# Nanobody design against a HEPN domain-containing protein

The target is a HEPN domain-containing protein from Eubacteriales: MNFDQIYYASGQHKEHFLALVNTKKSNESGYYSAYYILTSSKEIWSLAKKHTQLEEIDFDKILGHGLVSSYKSLVLLAQHLFMASDCFDLDRALESWDQPSYSVALQAIKLRWSLSRDSSEDF

Starting nanobody, numbered sequentially along the chain: QVQLQESGGGLEQPGGSLRLSCATSGVLHSLRAVGWYRQAPGKQRELVATFNSGGRIKYADFVEGRFTISRDNAKNTVYLQMNGLRPEDTAVYYCHALRYIARRNEFVDYWGQGTQVTVSS

The two are predicted to dock like this:
């Protein structure tokens, strides 16, 4: 996956995401989709960054900060993509997301799907 | 790999109480589910109580408000407070964790060794 050629909501989104990817030793594709969402806005990242370290993501603490509906739905999507949680509600998310948030969600799903297909058994 | 270690089982009288502990080697908040099952002699293993990833709790109907599941994320430990014990609660109690492996789209179950709970009479 070429992380330079995917959608980013902002230059800061790209900068923070790549910093995590370059310093992280991931053993699961769910980390990349979660990192992508959690860095996608200043509002989310300012709450999430202290709970996203040492290959751990504490979604309970991030969600405990009282995010507005659209950001909460993005974080719930990240949790779902990471660990198959049952807290994400697509209908509520679609009702709350503006265009940038929707674009972030779609790209995170694409990342999760693409990275789960990458294996050492491909050519 | 998630390793699970139960403790706190033992012998108790009807109406008594026990507190079971399950120490996990994994980070609790990264698990899809964590909780307790039990197996009495000659019976199938059955759910007692579980946390899911959203913090939602489910109890089996036979619990009838007598047991309370809780967790301490700092200690990566799950507890089962068992009150109002009855002879039919006699069983081996197992800690269980469910992990989702995103790369393989697989759910993996992990089980502890079990702790015996015996309610006399």
């Amino acid at each position: 996956m070429n992380f330079d050629q995917i959608y980013y909501a902002s230059g800061q989104h790209k900068e923070h995401f790549l910093a995590l990817v370059n310093t992280k030793k991931s053993n699961e594709s769910g980390y990349y989709s979660a990192y992508y969402i959690l860095t996608s806005s200043k509002e989310i990242w300012s709450l999430a960054k202290k709970h996203t370290q040492l290959e751990e993501i504490d979604f309970d603490k991030i969600l405990g900060h009282g995010l507005v509906s659209s950001y909460k739905s993005l974080v719930l999507l990240a949790q779902h993509l990471f660990m198959a949680s049952d807290c994400f509600d697509l209908d509520r998310a679609l009702e709350s997301w503006d265009q940038p948030s929707y674009s972030v969600a779609l790209q995170a799903i694409k990342l999760r799907w693409s990275l789960s297909r990458d294996s050492s058994e491909d050519f | 790999q998630v390793q699970l270690q139960e403790s706190g089982g033992g012998l108790e009288q009807p109406g008594g109480s026990l507190r079971l502990s399950c120490a996990t080697s994994g980070v609790l908040h990264s698990l899809r589910a964590v909780g307790w099952y039990r197996q009495a002699p000659g019976k199938q293993r059955e759910l007692v109580a579980t946390f899911n990833s959203g913090g939602r709790i489910k109890y089996a109907d036979f619990v009838e408000g007598r047991f309370t599941i809780s967790r301490d994320n700092a200690k990566n430990t799950v507890y089962l407070q068992m009150n109002g014990l009855r002879p039919e609660d006699t069983a081996v109690y197992y800690c269980h964790a469910l992990r989702y492996i995103a790369r393989r789209n697989e759910f993996v179950d992990y089980w502890g060794q079990g702790t015996q709970v015996t309610v006399s009479s």

All structures and binding outcomes here come from computational prediction, not measurement.

## 1. S53T + Y100F + I101Y

These swaps alter CDR2 position 53 and CDR3 positions 100 and 101, whose original contacts are unknown because the starting design has no reliable pose. The variant is predicted to boost binding greatly and becomes the template, the design on which further swaps are made.

T53 packs against target S85 and hydrogen-bonds to D86. F100 rests on target M83, A84 and R112, while Y101 only grazes E28. Phenylalanine plausibly suits that largely nonpolar patch, though the three swaps cannot be credited separately.

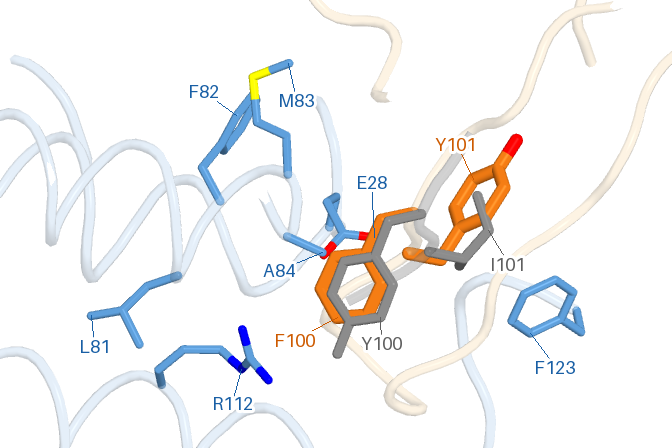
Y100F and I101Y near target E28, M83, A84 and R112, with old side chains gray, new ones orange and target residues blue. Here and below, any dashes link polar atoms that lie close in one sampled model; the text counts only contacts that most of the models share.

## 2. R32H + A102Y

In CDR1, R32 forms a salt bridge with target D86 and a hydrogen bond to the A84 backbone. In CDR3, A102 lies against target R112 and makes backbone hydrogen bonds to E28 and S116. Computed binding goes down sharply, and no dependable pose remains. Histidine is shorter than arginine and mostly uncharged, and tyrosine may crowd the close approach at 102.

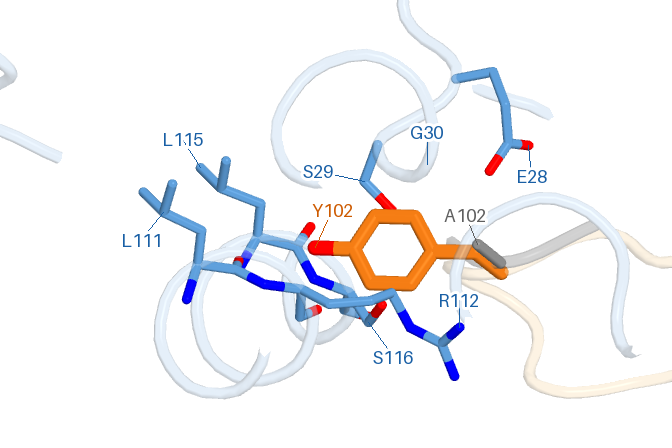
A102Y, overlaid on the template's pose, with target E28, R112 and S116.

## 3. R32K + F100W + N105S

R32 holds target A84 and D86, F100 covers M83, A84 and R112, and N105 in CDR3 hydrogen-bonds to R112. This variant ranks far lower and cannot be placed with confidence. Lysine keeps the charge but lacks arginine's forked hydrogen-bonding tip. Tryptophan's bulk or serine's short reach could also be responsible.

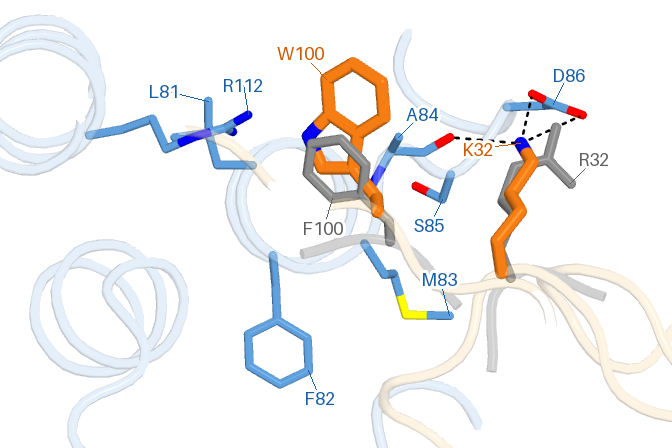
F100W and R32K beside target M83, A84, D86 and R112.

## 4. S30Y + T53S + F100Y

S30 in CDR1 only brushes target F82 and M83. T53 engages target S85 and D86, and F100 sits on M83, A84 and R112. The swaps are predicted to weaken binding.

Y30 packs on target E56, I57 and F82 and hydrogen-bonds to the backbone of E55 through I57. S53 keeps threonine's partners, and Y100 adds a hydrogen bond to target R112, but binder V27 leaves target E56. The contacts do not readily explain the decline, although new hydrogen bonds may not repay the cost of removing water from polar groups.

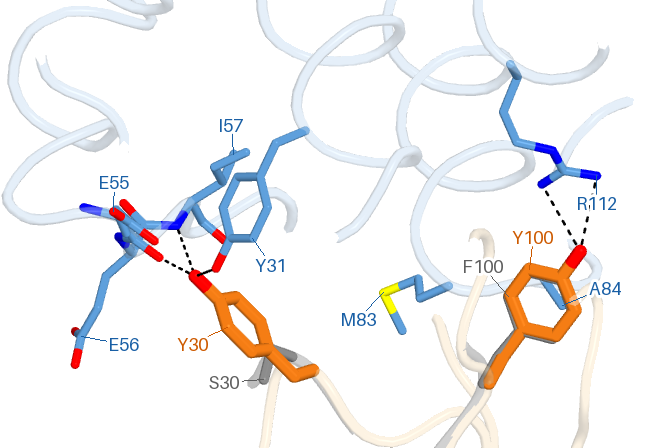
F100Y and S30Y with target E55, E56, I57, M83 and R112.

## 5. T53R + N105Q

T53 touches target S85 and D86, and N105 hydrogen-bonds to target R112. The modelled interface deteriorates severely, leaving no trustworthy pose. Both replacements are longer, so either may overshoot a contact that suits a compact polar side chain.

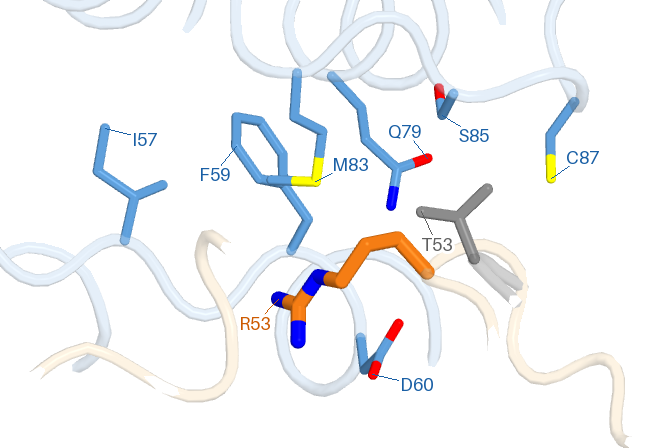
T53R near target D60, Q79, S85 and C87.

## 6. V27N + R32I

V27 in CDR1 leans on target E56, while R32 pairs with D86 and the A84 backbone. The variant ranks much lower, with its placement uncertain. Isoleucine can make neither of arginine's polar interactions, a likely cause, though asparagine at 27 may contribute.

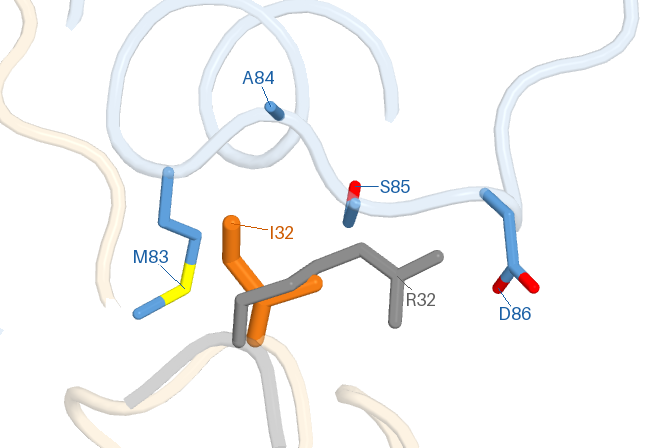
R32I beside target M83, A84, S85 and D86.

## 7. H29F + R104S

H29 in CDR1 packs on target D58 and hydrogen-bonds to the I57 backbone. R104 in CDR3 makes only glancing contact with target F123. Together the swaps are predicted to strengthen binding, and both enter the template.

F29 gives up the hydrogen bond but lies across target E56, I57 and D58, while S104 has no stable partner. Broader packing is a plausible source of the gain, but removing the arginine may also help.

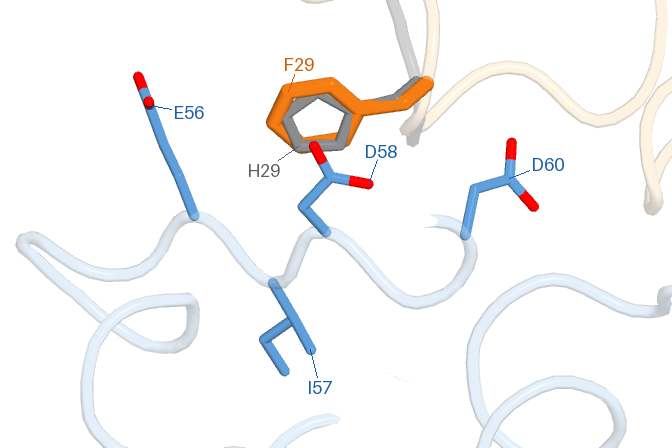
H29F against target E56, I57 and D58.

## 8. R56L + A102F

R56 in CDR2 supplies another salt bridge to target D86, and A102 sits close to target E28, R112 and S116. Computed binding goes down steeply, and the pose becomes unreliable. Leucine removes a charge pair, while phenylalanine again puts a ring where alanine may be all that fits.

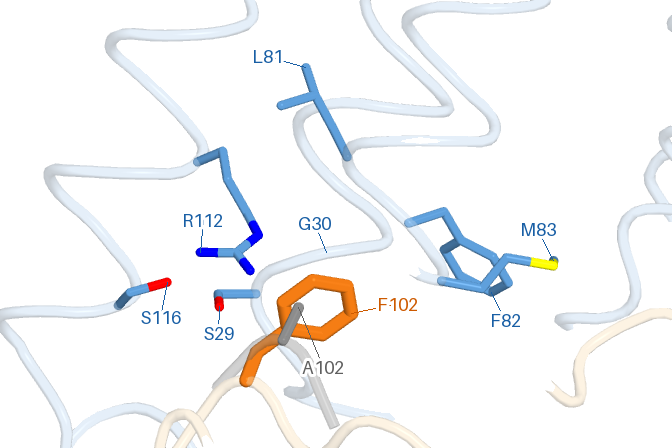
A102F among target S29, G30, R112 and S116.

## 9. S30M

In the current template, S30 just skims target M83. This lone swap is predicted to boost binding substantially and is carried forward.

M30 packs against target E56 and F82. With nothing else changed, the gain belongs to methionine. Its flexible, nonpolar chain probably fills space that serine leaves empty, without burying a polar tip.

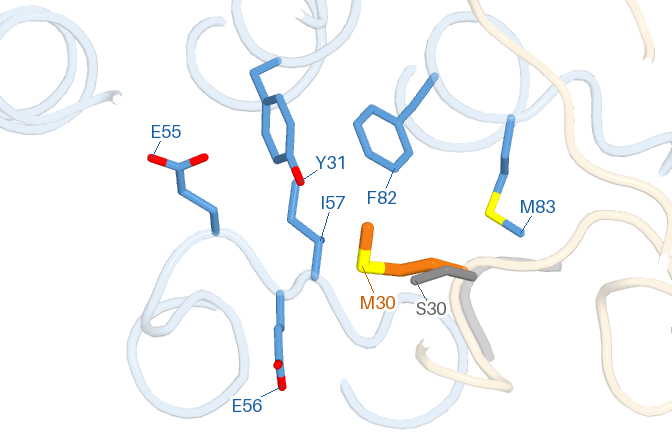
S30M near target E56, F82 and M83.

## 10. V27L + Y101H + N105M

V27 rests on target E56, Y101 lightly touches E28, and N105 hydrogen-bonds to R112. The modelled interface deteriorates markedly.

L27 still meets target E56, but H101 has no lasting contact and M105 merely grazes R112. Binder T53 gains packing on target M83, whereas M30 loses E56, and A102 and R103 lose their backbone hydrogen bonds to E28. CDR3 appears to loosen, perhaps because methionine cannot replace asparagine's hydrogen bond.

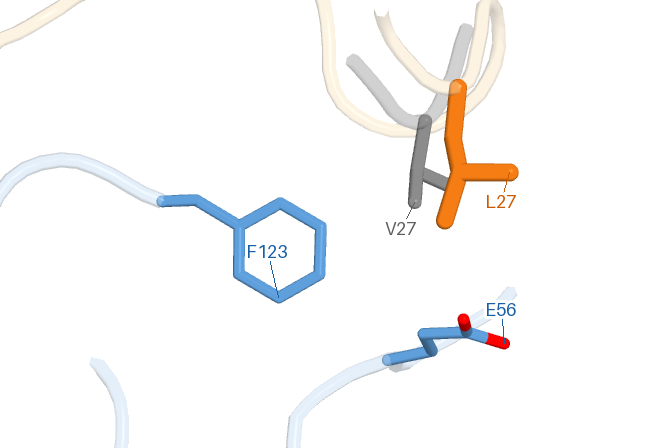
V27L with target E56 and F123.

## 11. F29G + M30Y + F100Y

F29 spans target E56 through D58, M30 contacts E56 and F82, and F100 covers M83, A84 and R112. The combination is predicted to diminish binding greatly.

G29 retains only a faint touch on target M83. Y30 packs on target F82 and hydrogen-bonds to Y31 and the E55 and I57 backbone. Y100 gains a hydrogen bond to target R112, while binder N105 loses its own and V27 leaves target E56. The added polar contacts probably cannot offset the lost CDR1 packing.

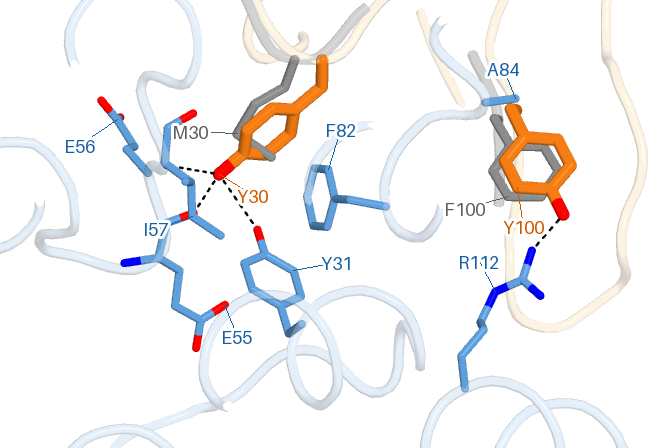
M30Y and F100Y with target Y31, E55, I57, F82 and R112.

## 12. M30E + R32L + F100Y

M30 packs on target E56 and F82, R32 bonds to A84 and D86, and F100 lies on M83, A84 and R112. The variant ranks far lower and has no credible pose. Glutamate would bring negative charge toward target E55 and E56, and leucine cannot pair with D86. Either could be enough.

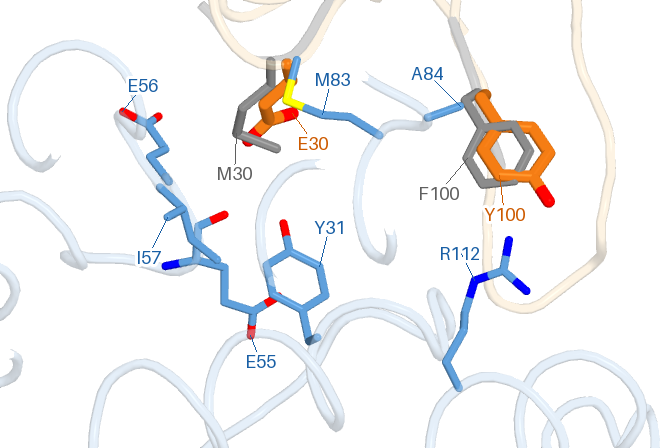
M30E and F100Y, overlaid on the template's pose, with target E55, E56, M83 and R112.

## 13. F29R + R56K + A102L

F29 covers target E56 through D58, R56 pairs with D86, and A102 contacts E28 and R112. Computed binding goes down heavily, with no settled placement. R29 might seem suited to its acidic neighbours and K56 conserves charge, but both change shape. Enlarging position 102 is again a suspect.

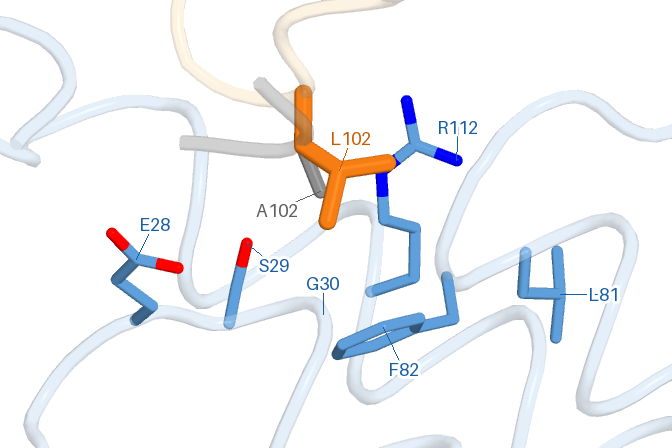
A102L near target E28, S29, G30 and R112.

## 14. L31V + A102K

L31 in CDR1 has only marginal contact with target M83, while A102 packs on R112 and bonds through its backbone to E28. The pair is predicted to weaken binding drastically, and no confident position emerges. Lysine would add both bulk and like charge beside target R112, though valine could also disturb the shape of CDR1.

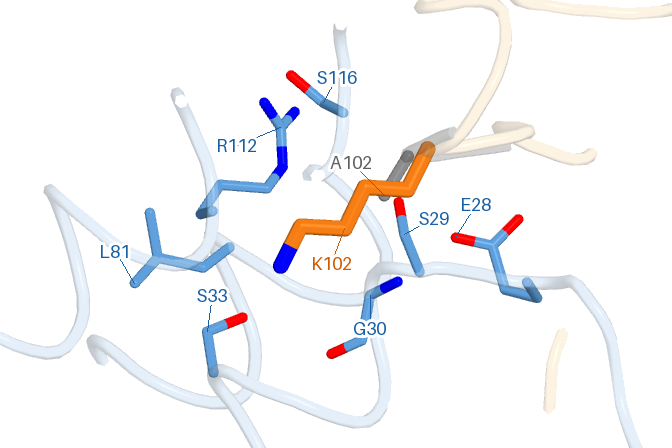
A102K, overlaid on the template's pose, with target E28, R112 and S116.

## 15. T53G + F100Y

T53 packs on target S85 and hydrogen-bonds to D86, and F100 contacts M83, A84 and R112. The variant ranks lower.

G53 only brushes target S85, D86 and C87. Y100 adds packing on target F82 and a hydrogen bond to R112, and binder Y101 settles onto target E28. However, N105 again loses its bond to R112. Tyrosine may simply trade one hydrogen bond for another here, leaving the loss of threonine uncompensated.

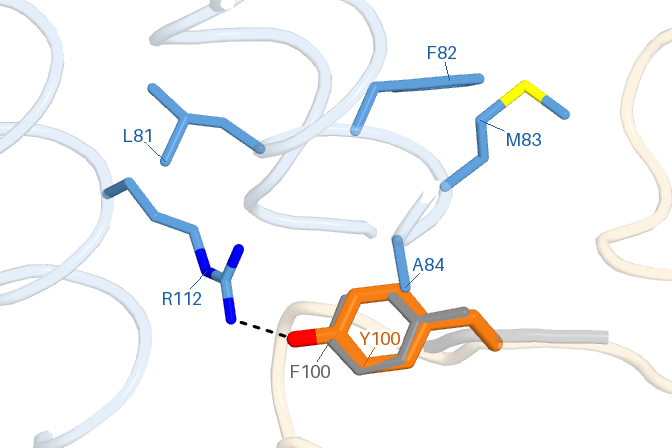
F100Y beside target F82, M83, A84 and R112.

## The best design and what the target favors

Variant 9 is the best overall, with a confidently modelled interface and far stronger predicted binding than the start. It carries H29F + S30M + S53T + Y100F + I101Y + R104S.

Final sequence: QVQLQESGGGLEQPGGSLRLSCATSGVLFMLRAVGWYRQAPGKQRELVATFNTGGRIKYADFVEGRFTISRDNAKNTVYLQMNGLRPEDTAVYYCHALRFYARSNEFVDYWGQGTQVTVSS

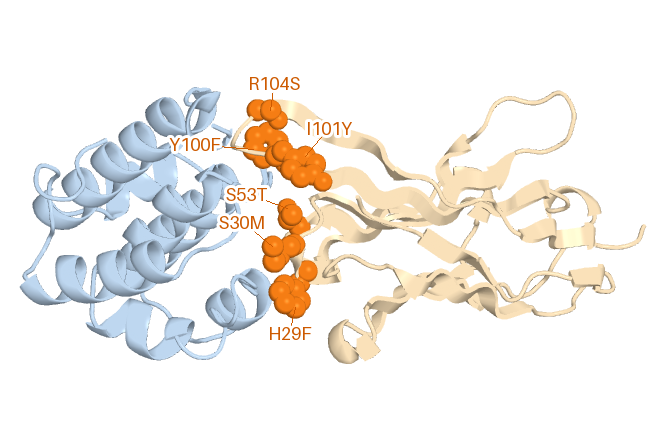
The whole final complex, with the target pale blue, the binder pale orange and side chains that differ from the start as orange spheres.

The predictions favor nonpolar packing from binder V27, F29 and M30 over target E56 through D58 and F82, and from F100 and F107 around target M83 and A84. Methionine at 30 has the clearest support, since it alone is tested in isolation.

Around target D86, they favor arginines at binder positions 32 and 56 and a compact, hydrogen-bonding threonine at 53. Nearby, the binder's G54 backbone and framework R71 engage target D60. In CDR3, small A102 and polar N105 meet target R112, while R103 forms a salt bridge with target D122 and backbone hydrogen bonds to E28 and S29.

The predictions argue against replacing R32 or R56, even with lysine, and against enlarging A102, since every such variant loses its pose. They also discourage changing N105, stripping the side chain from 29 or 53, and placing an acid at 30. Tyrosine at 30 or 100 adds hydrogen bonds but never appears in a variant that beats its template. These cautions all rest on combined swaps, so each position's share remains an inference.